The nanobody covered a mixed surface on glyoxal reductase from Bacteroides fragilis: hydrophobic side chains on β-strands, bordered by charged residues and accessible backbone in loops and helices. All structures and outcomes here were computed, and none was measured.

Target sequence: MPQLGVGTSTLKETAAECVKHAIGLGYRLVDAAQGYDNEAEVWYGIKESGIGRSEVFIISKVSPDAVRSGKVRESLDRTIEASGGTYVDLMLIHWPVARKVKGRWRIMEKYVDVGKIRAIGVSNFNPHHVDELLAYARIKPVVNQIKIHPYMEHQEVVGNTFAKGIQVQ

Starting nanobody (VHH) sequence: QVQLAETGGGLVQPGGARTLSCAASESDFDFLRMGWYRQAPGKPRELVAEIFYNGQSYYGDSLKGRFTISRDNAANTVNLQMNNLAPEDTALYYCNALVILGSYLLRYWGQGTQVTVSS

The predicted pose of the binder on its target:
Amino acid sequence: MPQLGVGTSTLKETAAECVKHAIGLGYRLVDAAQGYDNEAEVWYGIKESGIGRSEVFIISKVSPDAVRSGKVRESLDRTIEASGGTYVDLMLIHWPVARKVKGRWRIMEKYVDVGKIRAIGVSNFNPHHVDELLAYARIKPVVNQIKIHPYMEHQEVVGNTFAKGIQVQ
Amino acid sequence: QVQLAETGGGLVQPGGARTLSCAASESDFDFLRMGWYRQAPGKPRELVAEIFYNGQSYYGDSLKGRFTISRDNAANTVNLQMNNLAPEDTALYYCNALVILGSYLLRYWGQGTQVTVSS
């Protein structure tokens, strides 16, 4: 059965209430990002919902600013602390940043090793960005998440045709 | 429609071993994650093990070292090798598979297969 995800890109001061409400409606995917400046509110909304942590799949993304500056460790620690200090299901590099990905990927791999991040991937990577990453990655990305086209198919189509190729993840 | 079929349950003596297997019916998905949960009578469901498409795996805290999860991505199957079984491992074991498509989470559960460890 499909479970809808809630995107948090435009949620600010009301993010906690929106996320809590969405979970009450059966949403089980929370798609967040550090660049949205609302992660603490998103996590609070999940906590207030009372749902078991394993029932929700939580995605966050490392911002280009953190990648460029090398502040990835600090950025990851903030997200994990906001989640109650346990783990995030999927952490993505939000955008490719030339020549900076390798070192930051190494840091993310360490967070997987210690169980603070369950899976790592990338977002908005072109094929050559993925090829470069695959040449040195110890832990392969599980996904390259790209923007959903506005004409992406609706609920009934999802139930019948979903996931041919998973290329848009 | 995707369906998960578990096999390998049954009665086992303490100290014994079992391999649980789960196959997804004809599926177009490369599942992001497959895994096993279990539920003993009167207890909440708990994670036993999970494994991502890239082979990264995780185990419930008390289960590490005795259980091993593996998957065959081409066959859409996941296996759980259970060694040195004890009565506390008696439970209904559920296969789970998950994929994310855009804004949708597609999560599938099997009917469960019973493992009973006699005391």

Residues are numbered sequentially along each chain, not by an antibody scheme. Each mutant was made from the best design so far, called the template, and compared with it.

## Mutant 1: position 56

Asparagine went in place of Gln56, a CDR2 residue that grazed the target's Val112 and Ile139. The substitution made for a worse predicted binder and was dropped. Asn56 grazed the same pair, although the binder's pose shifted, so the contacts did not explain the loss.

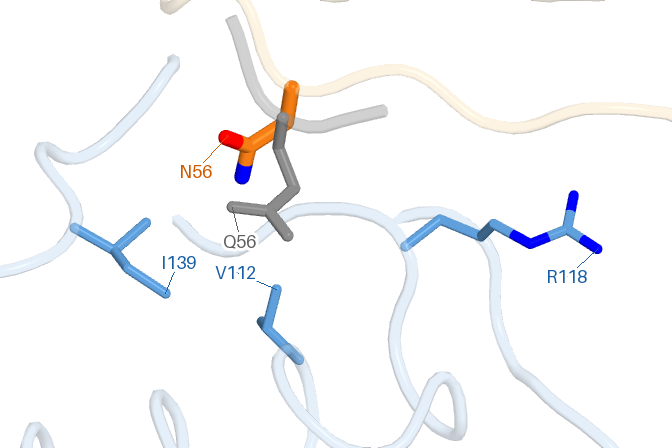
Asparagine (orange) in place of Gln56 (gray), with the target's Val112, Arg118 and Ile139 in blue. Dashes in these pictures mark polar contacts in a single prediction; the text goes by what most predictions agree on, which may be fewer bonds.

## Mutant 2: positions 104 and 108

This mutant had asparagine in place of Tyr104 and histidine in place of Tyr108, both in CDR3. Tyr104 had rested against the target's Leu4, while Tyr108 had only brushed its Met1. The mutant was predicted to bind far more loosely than the template and was set aside. It could not be placed reliably on the target. Lost aromatic packing may have mattered, but neither substitution was tested alone.

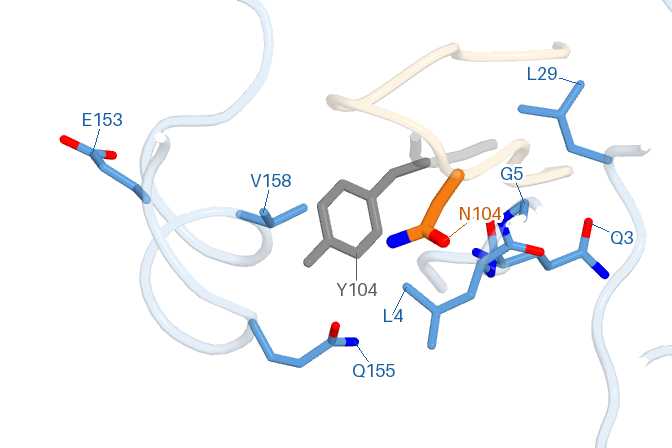
Asparagine in place of Tyr104, overlaid on the template's pose near the target's Gln3, Leu4 and Leu29.

## Mutant 3: positions 100 and 104

Proline went in place of Ile100, and phenylalanine in place of Tyr104. In CDR3, Ile100 had lain against the target's Leu29 and Phe57, and Tyr104 against its Leu4. In our computational screen, the pair was predicted to weaken binding greatly, and the template stood. No trustworthy pose emerged. Proline restricts the backbone and may have distorted the loop, though its effect could not be separated from that of phenylalanine.

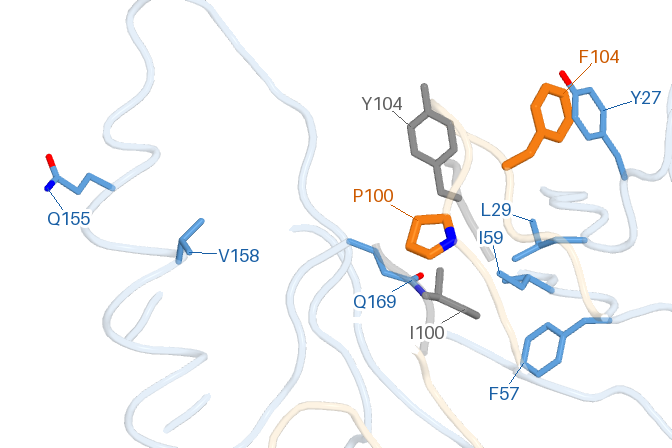
Proline in place of Ile100 and phenylalanine in place of Tyr104, with the target's Leu29, Phe57 and Val158.

## Mutant 4: positions 99 and 100

CDR3 received alanine in place of Val99 and threonine in place of Ile100. Val99 had contacted the target's Ile166, and Ile100 its Leu29 and Phe57. Together the substitutions made for a much worse predicted binder and were discarded. The pose was too uncertain to assign contacts. Both changes removed hydrophobic bulk facing nonpolar target residues, a plausible cause of the loss.

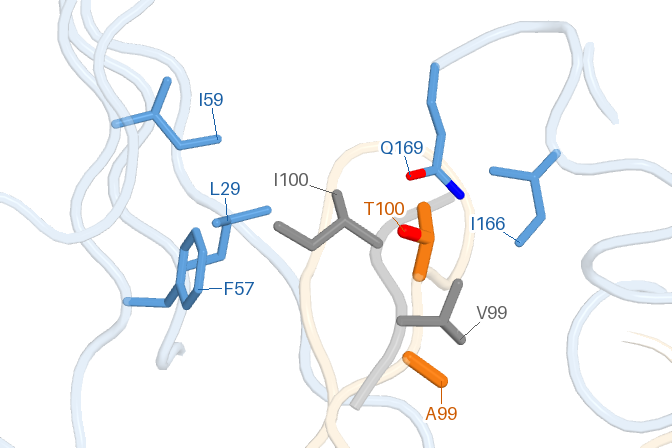
Alanine in place of Val99 and threonine in place of Ile100, overlaid on the template's pose beside the target's Leu29, Phe57 and Ile166.

## Mutant 5: position 53

Asparagine went in place of Tyr53, a CDR2 residue with no consistent target contact. The mutant was predicted to bind more tightly and became the template. Asn53 lay against the target's Val142 and hydrogen-bonded to its backbone, while the backbone of the binder's Ile100 gained a hydrogen bond to the target's Gln167. A short amide probably suited this stretch of backbone better than a bulky ring.

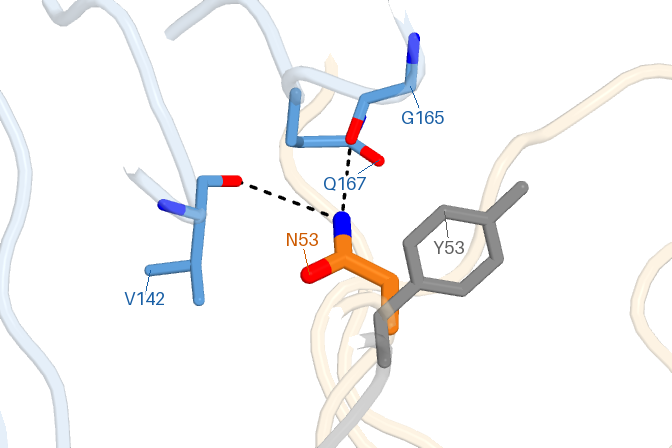
Asparagine in place of Tyr53, with the target's Val142, Gly165 and Gln167.

## Mutant 6: positions 32 and 103

This mutant had isoleucine in place of Leu32 in CDR1 and arginine in place of Ser103 in CDR3. In the template, Leu32 sat against the target's Val142, and Ser103 had no steady partner. The pair was predicted to strengthen binding, and both were carried forward. In a shifted pose, Ile32 kept the Val142 contact and Arg103 brushed the target's Leu4 and Leu29. These contacts did not account for the gain or show which substitution supplied it.

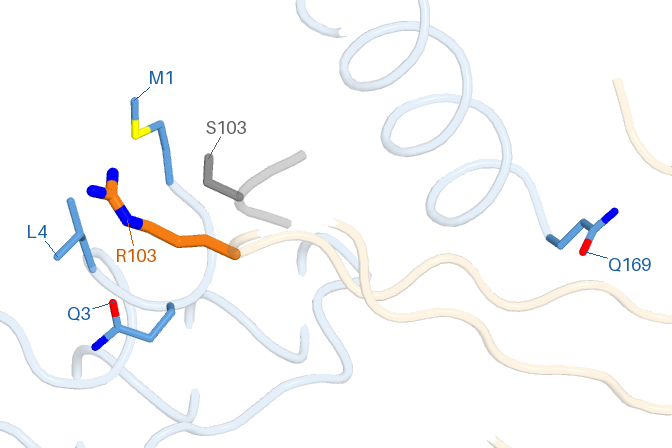
Arginine in place of Ser103, with the target's Met1, Gln3, Leu4 and Gln169.

## Mutant 7: position 104

Leucine went in place of Tyr104, which by now only grazed the target's Leu29. This made for an essentially unchanged binder in the prediction, so the template kept tyrosine. Leu104 lightly touched the target's Leu4 instead, suggesting that the aromatic ring contributed little in this template.

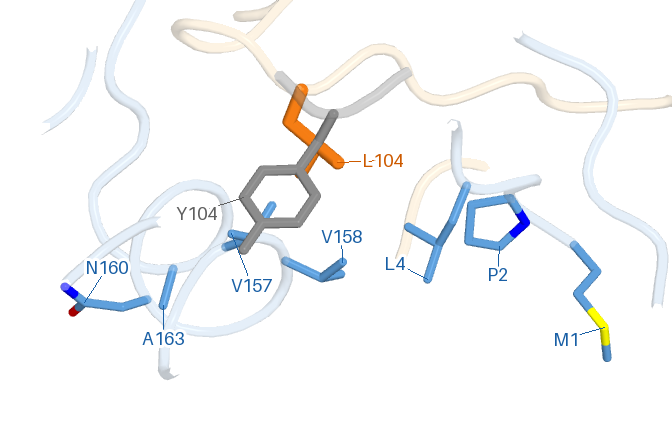
Leucine in place of Tyr104, with the target's Pro2, Leu4 and Val158.

## Mutant 8: position 106

Phenylalanine went in place of Leu106, a CDR3 residue that had no lasting target contact in the template. Predicted binding was on par with the template, which was retained. Phe106 settled against the target's Pro2 and Val158, but this extra packing apparently brought no net benefit.

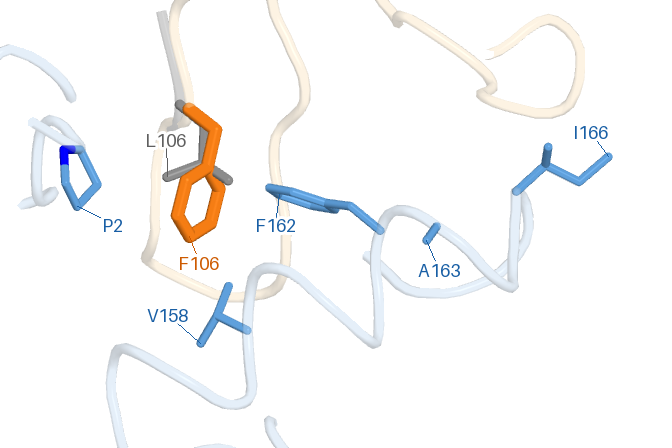
Phenylalanine in place of Leu106, with the target's Pro2, Val158 and Phe162.

## Mutant 9: positions 58 and 98

This mutant had methionine in place of Tyr58 in CDR2 and isoleucine in place of Leu98 in CDR3. Tyr58 had lain against the target's Arg118 and hydrogen-bonded to its backbone, and Leu98 had contacted the target's Phe57. Our screen predicted much weaker binding, and neither substitution was kept. Both new side chains retained those packing partners, but the hydrogen bond disappeared and the pose moved. Methionine's lack of a hydroxyl probably contributed, and the different branching of isoleucine may have too.

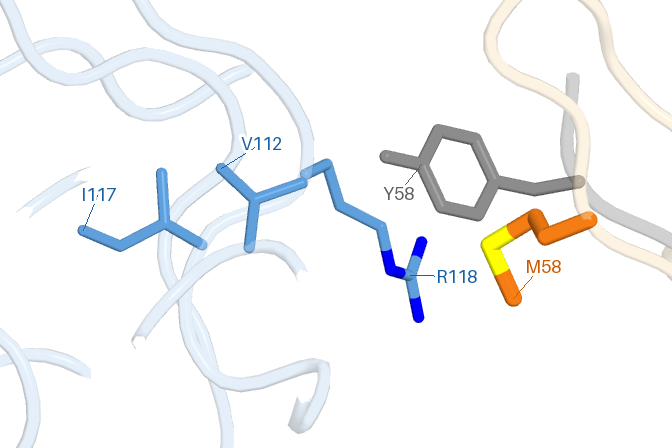
Methionine in place of Tyr58, with the target's Val112, Ile117 and Arg118.

## Mutant 10: position 58

Phenylalanine went in place of Tyr58, the residue that both packed against the target's Arg118 and bonded to its backbone. The substitution made for a worse predicted binder and was dropped. Phe58 preserved the packing without the hydrogen bond. The pose shifted, and the binder's Arg107 lost its hydrogen bond to the backbone of the target's Glu55. Since only a hydroxyl had been removed, that group likely helped hold the binder in position.

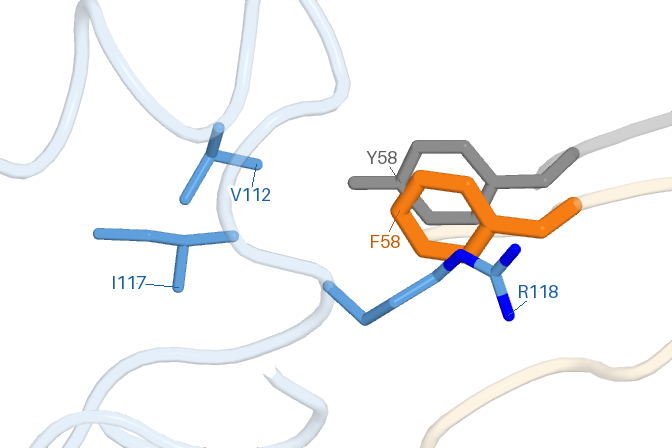
Phenylalanine in place of Tyr58, with the target's Val112, Ile117 and Arg118.

## Mutant 11: position 32

Valine went in place of Ile32, which rested on the target's Val142. The mutant was expected to bind about as well as the template, and isoleucine stayed. Val32 held the same contact in a shifted pose, and the binder's framework Leu47 came against the target's Ser54. A slightly smaller aliphatic side chain seemed sufficient here.

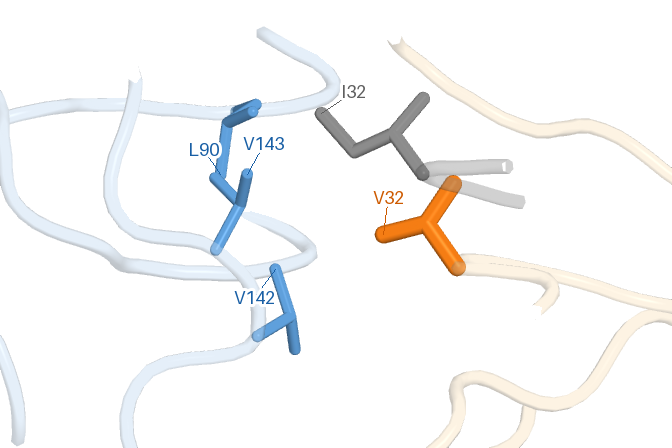
Valine in place of Ile32, with the target's Leu90, Val142 and Val143.

## Mutant 12: position 56

Leucine went in place of Gln56, which skimmed the target's Val112, Arg118 and Ile139. The substitution was predicted to leave binding about the same and was not adopted. The pose shifted, and Leu56 made firmer contact with Val112. Nonpolar packing may have made up for the loss of glutamine in a way that the polar asparagine of mutant 1 could not.

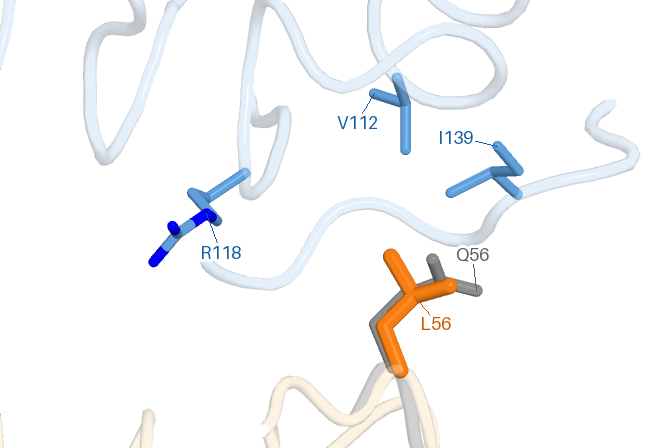
Leucine in place of Gln56, with the target's Val112, Arg118 and Ile139.

## Mutant 13: position 58

Aspartate went in place of Tyr58, the packing and hydrogen-bonding partner of the target's Arg118. This made for a poorer binder in the model, and the template stood. Asp58 found no stable contact, and the pose changed. The binder's Glu50 lost its salt bridge to Arg118, and its Phe52 came away from the target's Phe57 and Ala119.

Elsewhere, the backbone of the binder's Ser27 gained a hydrogen bond to the target's Lys140, while the binder's Asp28 and Phe29 met the target's Leu134 and Pro141, respectively. These gains evidently did not compensate. Despite a charge complementary to arginine, aspartate was probably too short to reproduce tyrosine's contacts.

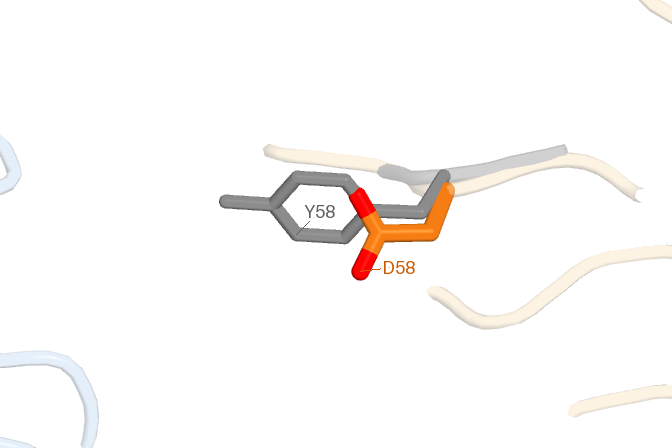
Aspartate in place of Tyr58, with the template overlaid on the new pose and no target residue near enough to draw.

## Mutant 14: positions 54 and 100

This mutant had glutamate in place of Asn54 and tyrosine in place of Ile100. Asn54, in CDR2, had hydrogen-bonded to the backbone of the target's Lys140 and lain against its Val142. Ile100 had contacted the target's Phe57. Predicted binding was far looser than the template's, and both were discarded. No reliable pose was found. Either larger side chain might have fitted poorly, but their effects were not separated.

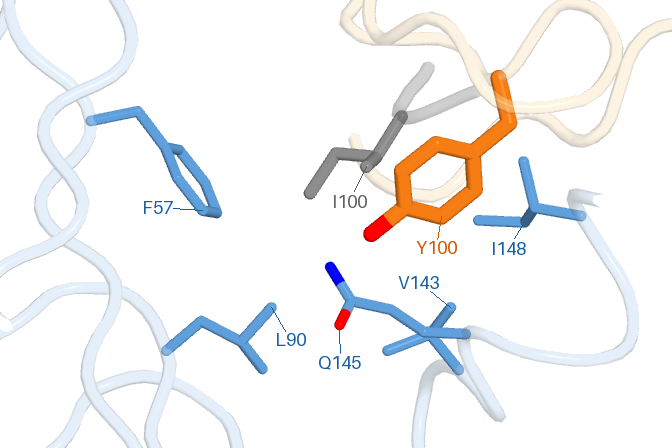
Tyrosine in place of Ile100, overlaid on the template's pose near the target's Phe57, Leu90 and Val143.

## Mutant 15: positions 104 and 107

CDR3 received arginine in place of Tyr104 and isoleucine in place of Arg107. Tyr104 had grazed the target's Leu29, and Arg107 had hydrogen-bonded to the backbone of its Glu55. In our screen, the pair was predicted to strengthen binding, and both were kept. In the shifted pose, Arg104 brushed the target's Leu29 and Gln169, Ile107 lay against its Arg28, and the binder's Leu47 met the target's Ser54. The new packing may have outweighed the lost hydrogen bond, although neither substitution could be credited alone.

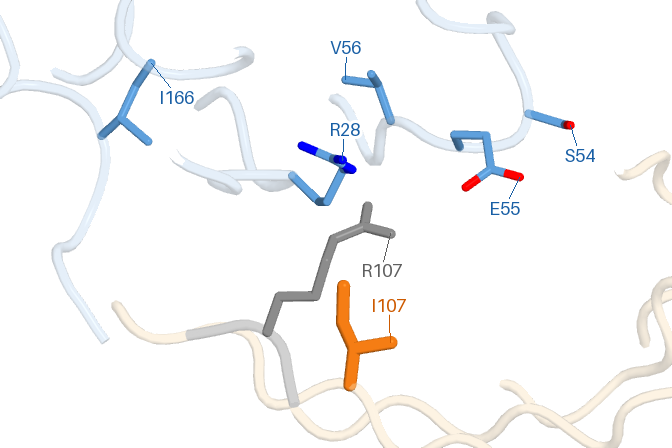
Isoleucine in place of Arg107, with the target's Arg28, Ser54 and Glu55.

## The final design

Mutant 15 was the best design overall, with a confidently modelled interface and far better predicted binding than the start. It carried isoleucine in place of Leu32, asparagine in place of Tyr53, arginine in place of both Ser103 and Tyr104, and isoleucine in place of Arg107.

Final sequence: QVQLAETGGGLVQPGGARTLSCAASESDFDFIRMGWYRQAPGKPRELVAEIFNNGQSYYGDSLKGRFTISRDNAANTVNLQMNNLAPEDTALYYCNALVILGRRLLIYWGQGTQVTVSS

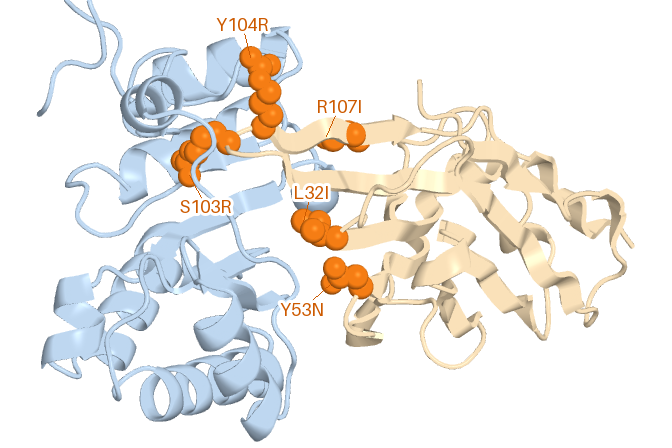
The final complex, with the target in pale blue, the binder in pale orange and the side chains that differ from the start as orange spheres.

## What the predictions favored

In CDR2, the predictions favored side chains that hydrogen-bonded to the target's backbone: Asn53 to Val142, Asn54 to Lys140 and Tyr58 to Arg118. Single substitutions supported the choices at positions 53 and 58. Beside these, the binder's aromatic Phe52 and aliphatic Ile32 and Leu98 covered the hydrophobic patch around the target's Phe57, while the binder's Leu105 and Ile107 lay against the target's Arg28.

In the final model, salt bridges joined the binder's Arg45, Glu50 and Arg103 to the target's Glu55, Arg118 and Asp31, respectively. Their individual worth was untested, and Glu50 and Arg103 also sat near like charges, the target's Asp89 and Lys61.

The predictions argued against replacing the binder's Tyr58 or shortening its Gln56 to asparagine. They also suggested keeping Ile100, since every mutant that changed it fared far worse, although each carried a second substitution. Extra hydrophobic contact at binder positions 56 and 106 was tolerated but brought no predicted gain.